Fitting a minibinder to an acidic protein surface

A surface that mixes carboxylates with exposed hydrophobic side chains poses a double problem: a binder must cover the nonpolar groups without leaving nearby charges deprived of both water and partners. Such a site, on a cytoplasmic protein from Enterobacterales, was the target for a helical minibinder of 84 residues. All structures and binding effects described here came from computation, not measurement.

Target sequence: MDIFLMSIEKEIIDYIFEQHSPRKYYLFGSRPTITLDTELTEAGIDILWEDAEDTLDYYFKHWKVKLEGFDITRYFDPAFLGSPEPDPPLKPLYVWMLVESAKAGRWLYD

Starting binder: SSPAFNGIRYAINDLAKKRRGKKLTPEDEKEKKELFKEAVEIIEKELAEEGKLDKKYLRFIERVLKSTGDKDIKRKLEEVLKNN

The two are predicted to dock like this:
Amino acid sequence: MDIFLMSIEKEIIDYIFEQHSPRKYYLFGSRPTITLDTELTEAGIDILWEDAEDTLDYYFKHWKVKLEGFDITRYFDPAFLGSPEPDPPLKPLYVWMLVESAKAGRWLYD
Amino acid sequence: SSPAFNGIRYAINDLAKKRRGKKLTPEDEKEKKELFKEAVEIIEKELAEEGKLDKKYLRFIERVLKSTGDKDIKRKLEEVLKNN
Repeated sequence: MDIFLMSIEKEIIDYIFEQHSPRKYYLFGSRPTITLDTELTEAGIDILWEDAEDTLDYYFKHWKVKLEGFDITRYFDPAFLGSPEPDPPLKPLYVWMLVESAKAGRWLYD
Repeated sequence: SSPAFNGIRYAINDLAKKRRGKKLTPEDEKEKKELFKEAVEIIEKELAEEGKLDKKYLRFIERVLKSTGDKDIKRKLEEVLKNN
């Protein structure tokens, strides 16, 4: 039973690792380890808007996760230079949230 | 995405975070204009070299078009979209 759920965890971690290099290290150098506690948002690896859209589009389709109120703008700011501060403030998005929602078959957070 | 494209996106994102919720200073507006000019050059080169832009470039172009008041930047990016 748990072997298949651990496989989902490994698959998602591996996907995030292969899709993203932290912006600070994109020239060369070691990519940081991705774990359940890795934050994808601004205070963590800070995935840029266009990359976040691609990553999350694939995630929901590949692991067959029902959206159920998911709103990417709760986590990533689509606005550009000179835009108002997000209201409400952006929330952190962690890898474990992706994993738990994939295990559940639906987005669990708001 | 090319390293140059990623680099310019990070630079623009850094400025955006620094000024989130605040009006851009004249110095920020100058930096914004120079960053957008550089981004346009990178995008034009990518289109010329590859013949087609992938989705990330198109998403980024739409964000710039919503943000810029610069007529030259707008014209160049609209031409890029037309030729893609």

Initially, the binder's first and third helices faced the target's Leu48 and the acidic helix bearing Glu50, Asp51, Glu53 and Asp54. Its first three helices gathered around Phe80 and Leu81 in a target loop. Each round edited the best design so far, the incumbent.

Round 1 changed valine 64 to isoleucine in the third helix. Predicted affinity stayed about the same, and the edit was dropped. Valine had rested against the target's Phe80, whereas isoleucine, although larger, only grazed the ring.

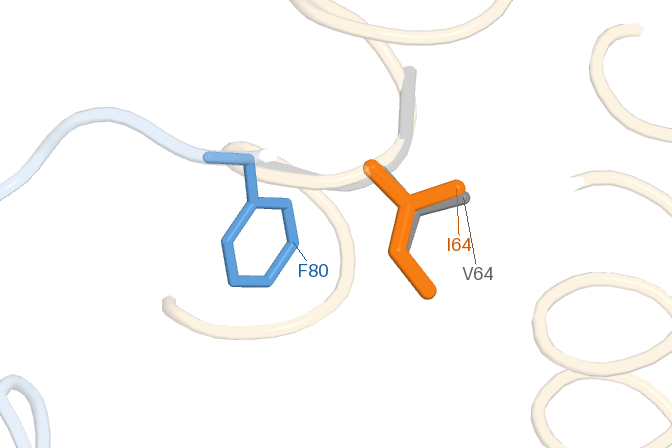
Valine 64 (gray) to isoleucine (orange), with the target's Phe80 in blue. Throughout, dashed lines are the polar contacts of just the one model drawn; a bond that most other predictions lack is treated as absent in the text.

Round 2 combined proline 3 to leucine, arginine 9 to valine and lysine 32 to isoleucine. The set roughly matched the incumbent in predicted binding and was not kept. In the first helix, position 3 left the target's Tyr26, while Val9 still touched the target's Leu48 but gave up salt bridges to its Glu50 and Asp51. In the second, Ile32 preserved contact with the target's Leu81. The bridges were apparently dispensable, or their loss was offset.

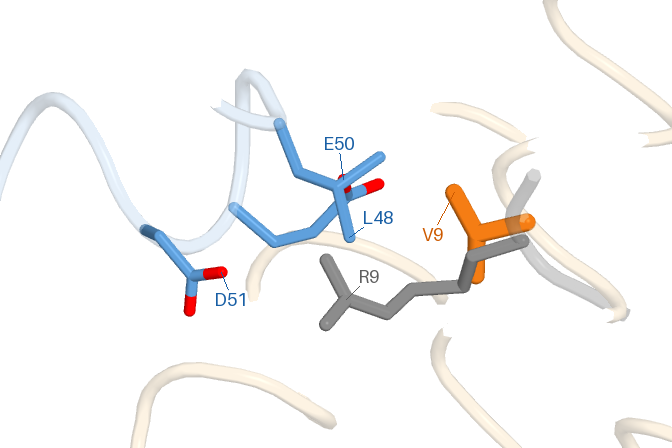
Arginine 9 to valine, with the target's Leu48, Glu50 and Asp51.

Round 3 changed asparagine 13 to arginine in the first helix. The binder's modelled hold was stronger, and this variant became the incumbent. Asparagine had touched only the target's Leu48; arginine also reached its Ala79 and formed a salt bridge with its Asp46. The binder's Lys17 switched its own bridge from that aspartate to the target's Glu42. A long, positive side chain seemed well suited to this acidic loop.

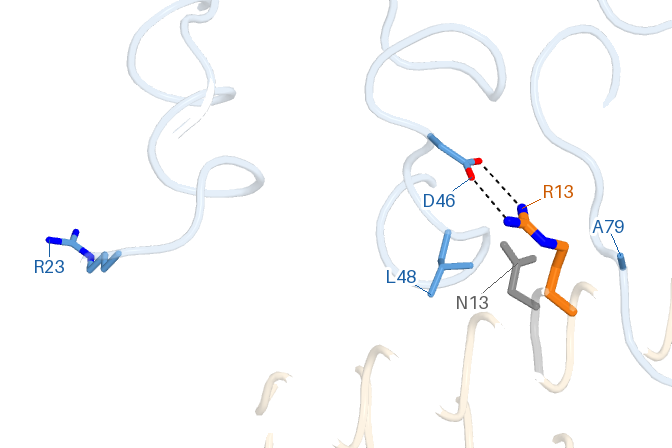
Asparagine 13 to arginine, with the target's Arg23, Asp46, Leu48 and Ala79.

Round 4 changed phenylalanine 60 to asparagine in the third helix. This form was predicted to grip about as tightly, and the incumbent stayed. An aromatic contact with the target's Phe80 gave way to glancing contacts with its Glu50 and Asp51. The contacts did not explain why losing the ring cost so little.

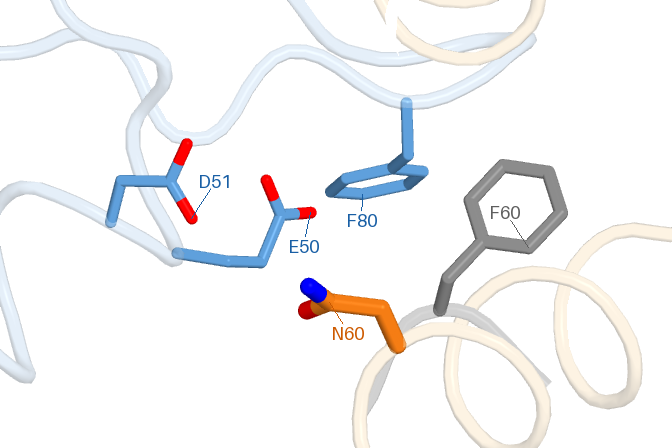
Phenylalanine 60 to asparagine, with the target's Glu50, Asp51 and Phe80.

Round 5 repeated valine 64 to isoleucine, now alongside the binder's Arg13. Predicted affinity was essentially unchanged, and the edit was set aside. This time isoleucine sat more closely against the target's Phe80 than valine had, but Arg13 drew away from the target's Leu48 and Ala79.

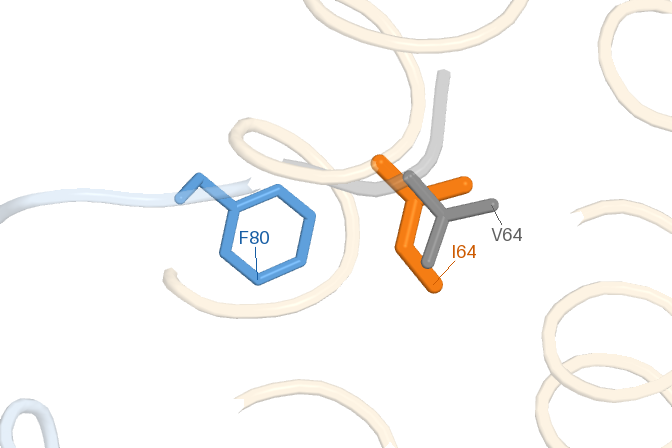
Valine 64 to isoleucine, beside the target's Phe80.

Round 6 combined arginine 13 to asparagine, lysine 23 to proline and glutamate 27 to alanine. The set underperformed the incumbent in predicted binding and was rejected. Binder positions 23 and 27 made no lasting target contact before or after. The likeliest cause, though not isolated here, was the loss of the bridge from position 13 to the target's Asp46.

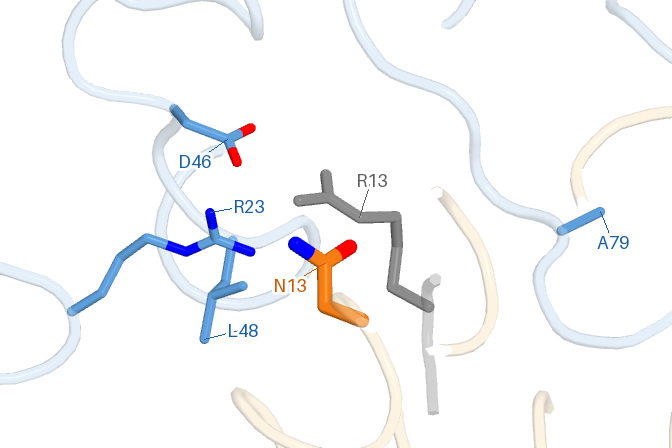
Arginine 13 to asparagine, with the target's Arg23, Asp46, Leu48 and Ala79.

Round 7 changed aspartate 28 to glutamate in the second helix. The computed hold was much the same, so aspartate remained. The edit preserved the charge, and neither side chain engaged the target consistently.

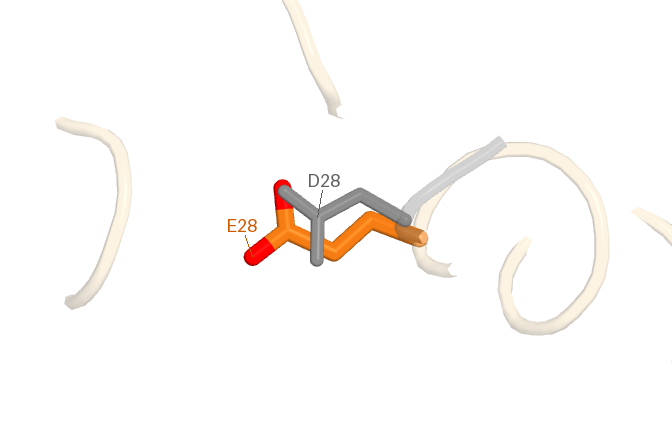
Aspartate 28 to glutamate, with no target residue near enough to draw.

Round 8 changed arginine 13 to methionine. This form was predicted to grip less tightly and was discarded. Methionine still lay against the target's Leu48, but lost touch with its Ala79 and could not pair with its Asp46. Since both neutral residues tried here fell short of arginine, charge probably mattered more than length alone.

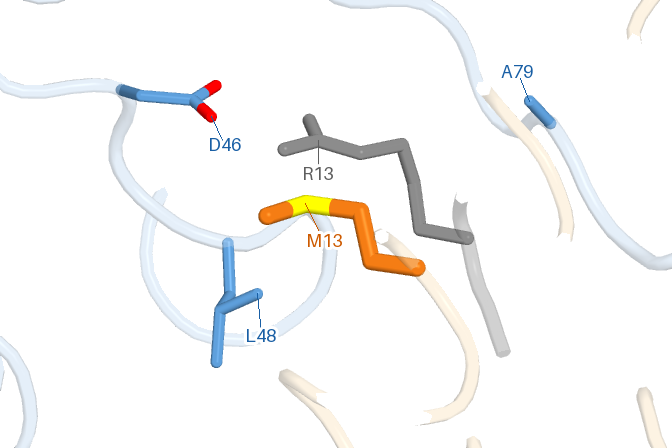
Arginine 13 to methionine, with the target's Asp46, Leu48 and Ala79.

Round 9 changed arginine 75 to lysine in the fourth helix. Predicted affinity stayed about level, and arginine was retained. One positive residue had replaced another, with neither settling against the target.

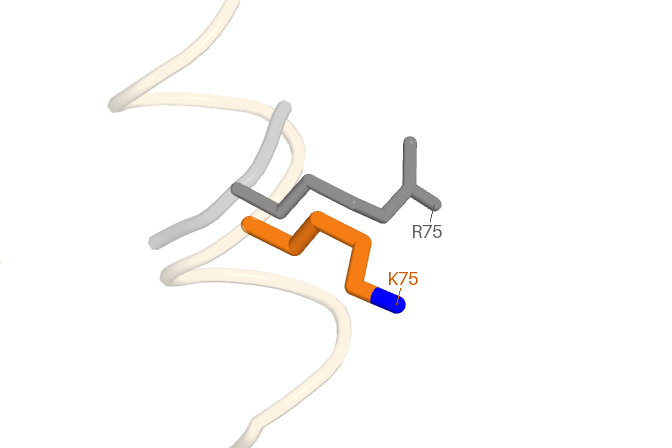
Arginine 75 to lysine, with no target residue near enough to draw.

Round 10 combined arginine 9 to asparagine, leucine 15 to glycine and arginine 63 to glycine. The set fell far below the incumbent in predicted binding and was rejected. The variant could not be placed reliably on the target, so its contacts were unknown. Previously, Arg9 had paired with the target's Glu50 and Asp51, Leu15 had covered its Leu81, and Arg63 had engaged its Glu50, Phe80 and Pro78 backbone. Two flexible glycines may also have destabilized the helices, but no single edit could be blamed.

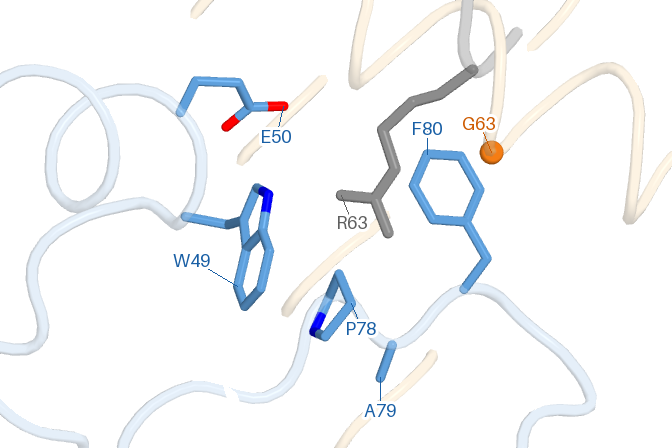
Arginine 63 to glycine, with the target's Trp49, Glu50, Pro78, Ala79 and Phe80.

Round 11 combined valine 40 to alanine, glutamate 62 to lysine and valine 64 to isoleucine. The modelled hold was stronger, and all three edits entered the incumbent. Ile64 firmed up a marginal contact with the target's Phe80, while binder positions 40 and 62 remained off the interface. Because isoleucine alone had twice made little difference, the gain presumably needed at least one companion. Lys62, for example, may have improved long-range attraction to the acidic surface.

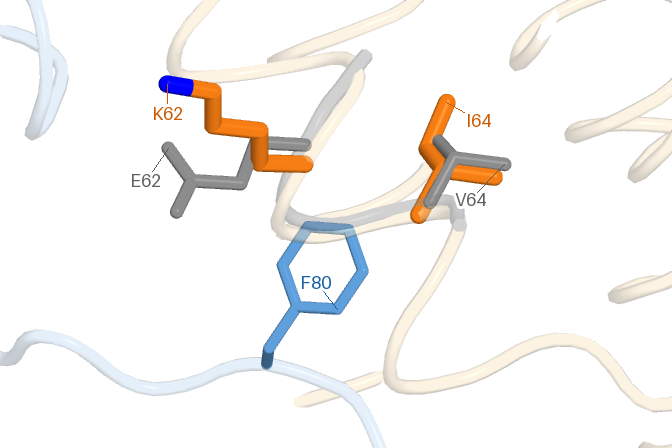
Valine 64 to isoleucine and glutamate 62 to lysine, with the target's Phe80.

Round 12 combined isoleucine 12 to glutamate, arginine 20 to alanine and aspartate 54 to asparagine. This form was expected to grip less tightly and was dropped. Position 12 lost its hydrophobic contact with the target's Phe80, and loop position 20 lost bridges to the target's Asp77 and Glu85. These losses apparently outweighed any relief from removing the binder's negative charge near the target's own Asp54.

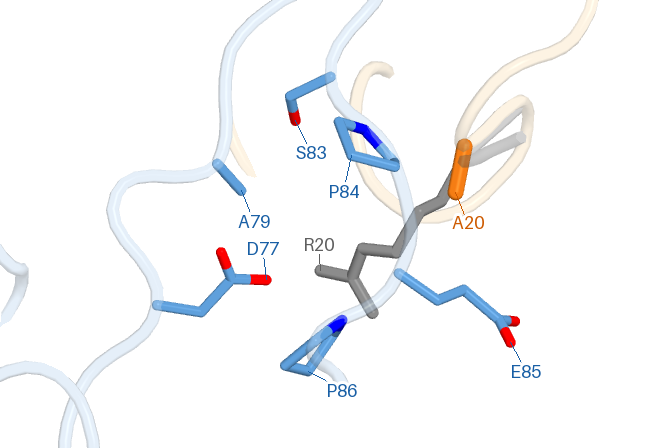
Arginine 20 to alanine, with target residues including Asp77, Pro84, Glu85 and Pro86.

Round 13 combined arginine 9 to tryptophan, isoleucine 12 to leucine and phenylalanine 60 to tyrosine. Predicted affinity fell sharply, and the incumbent stood. Trp9 and Tyr60 formed hydrogen bonds to the target's Glu50 and Asp51, respectively, but both salt bridges from position 9 vanished and position 12 left the target's Phe80. Since the Val9 variant had tolerated losing those bridges, added bulk or poorer hydrophobic fit offered a likelier explanation.

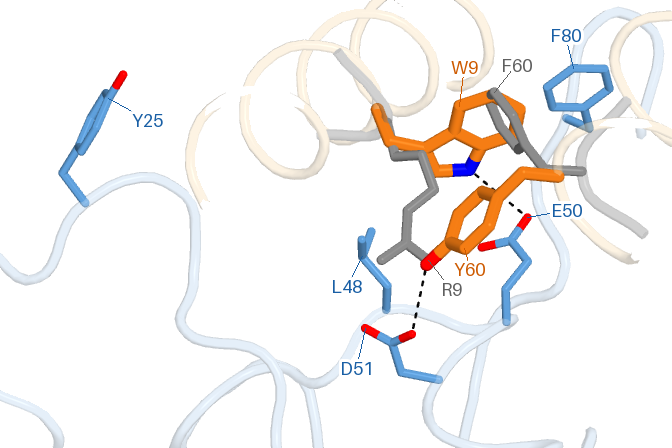
Arginine 9 to tryptophan and phenylalanine 60 to tyrosine, with the target's Tyr25, Leu48, Glu50, Asp51 and Phe80.

Round 14 changed arginine 59 to phenylalanine in the third helix. The variant trailed the incumbent in predicted binding and was not kept. Arginine had bridged the target's Glu53 and Asp54 and donated a hydrogen bond to its Glu50 backbone. Phenylalanine merely leaned on Glu50, apparently a poor exchange on so acidic a helix.

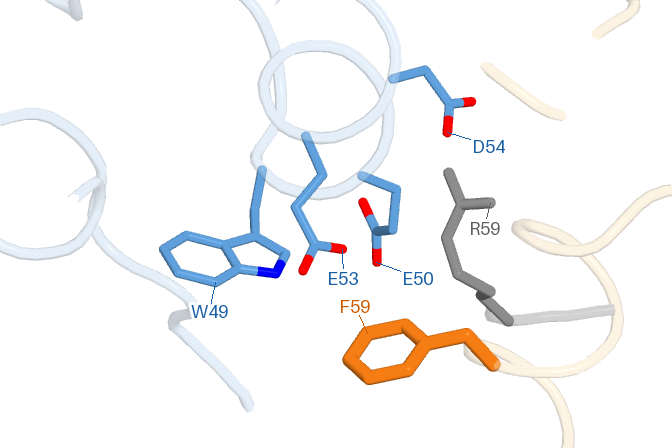
Arginine 59 to phenylalanine, with the target's Trp49, Glu50, Glu53 and Asp54.

Round 15 changed leucine 24 to proline in the loop after the first helix. The computed hold was stronger, making this the incumbent. Leucine had only brushed the target's Leu81, and proline made no persistent contact. Nearby, the binder's Arg20 gained hydrogen bonds to the target's Ser83, replacing one from the binder's Gly21. Proline restricts backbone rotation and may have helped indirectly by shaping the loop.

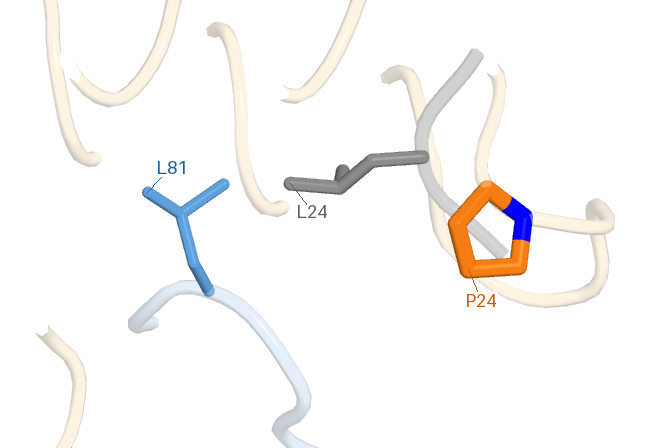
Leucine 24 to proline, with the target's Leu81.

Round 16 changed arginine 20 to asparagine. This form was predicted to grip less tightly and was rejected. Arginine had paired with the target's Asp77, hydrogen-bonded to its Ser83 and Pro84, and lain along its Ala79, Pro84 and Glu85. Asparagine, probably too short to span this loop, kept only the Glu85 contact.

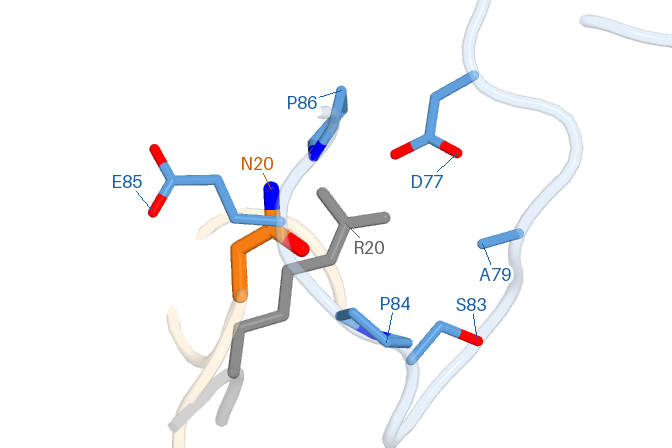
Arginine 20 to asparagine, with target residues including Asp77, Ser83, Pro84 and Glu85.

Round 17 changed arginine 59 to histidine. Predicted affinity went down, so arginine stayed. Histidine, shorter and mostly neutral, only skimmed the target's Glu50 and Glu53 and formed no salt bridges. Together with the phenylalanine result, this suggested a need for both reach and positive charge.

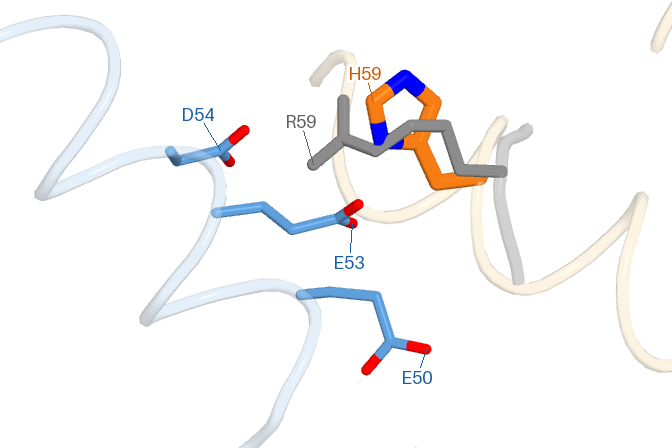
Arginine 59 to histidine, with the target's Glu50, Glu53 and Asp54.

Round 18 changed arginine 20 to isoleucine. The variant roughly equalled the incumbent in predicted binding and did not replace it. Isoleucine gave up arginine's salt bridge and hydrogen bonds but nestled against the target's Ser83, Pro84 and Glu85. Broad contact with this loop, which alanine and asparagine had lacked, seemed able to stand in for charge pairing.

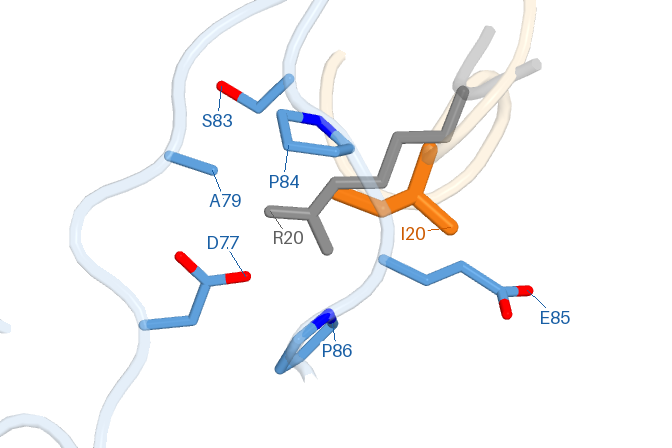
Arginine 20 to isoleucine, with target residues including Asp77, Ser83, Pro84 and Glu85.

The best design was therefore the incumbent from round 15, which had acquired Arg13, Pro24, Ala40, Lys62 and Ile64. It was predicted to bind far better than the starting design, with a confidently modelled interface.

Final binder: SSPAFNGIRYAIRDLAKKRRGKKPTPEDEKEKKELFKEAAEIIEKELAEEGKLDKKYLRFIKRILKSTGDKDIKRKLEEVLKNN

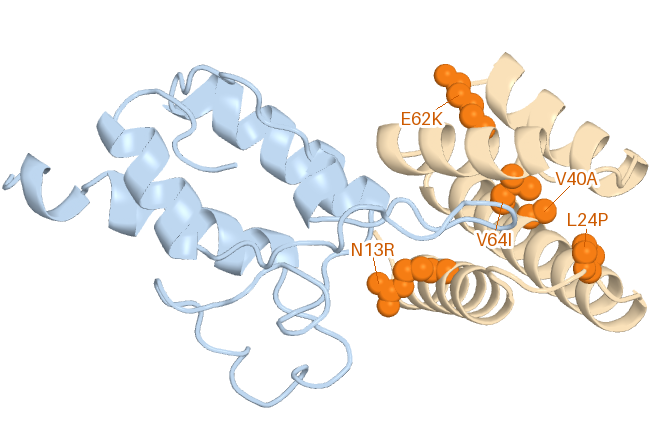
The final complex, with the target in pale blue, the binder in pale orange and the changed side chains as orange spheres.

Overall, the predictions favored long, positive side chains at binder positions 13 and 59, the former facing the target's Asp46 and the latter its Glu53 and Asp54. Position 20 needed broad contact with the target's loop, which either arginine or isoleucine supplied, and proline suited nearby position 24. Ala40, Lys62 and Ile64 were favored as a group.

In the favored design, the binder's Ile12, Leu15, Ala16 and Phe36 gave nonpolar cover to the target's Phe80 and Leu81, while the binder's Arg63 linked that loop to the acidic helix, although none was tested alone. Positions 9 and 60 tolerated smaller residues in some variants. The predictions argued against neutral replacements at 13 or 59 and a short polar residue at 20, and, less certainly, against glycines in the contacting helices or bulkier aromatics beside the target's Glu50 and Asp51.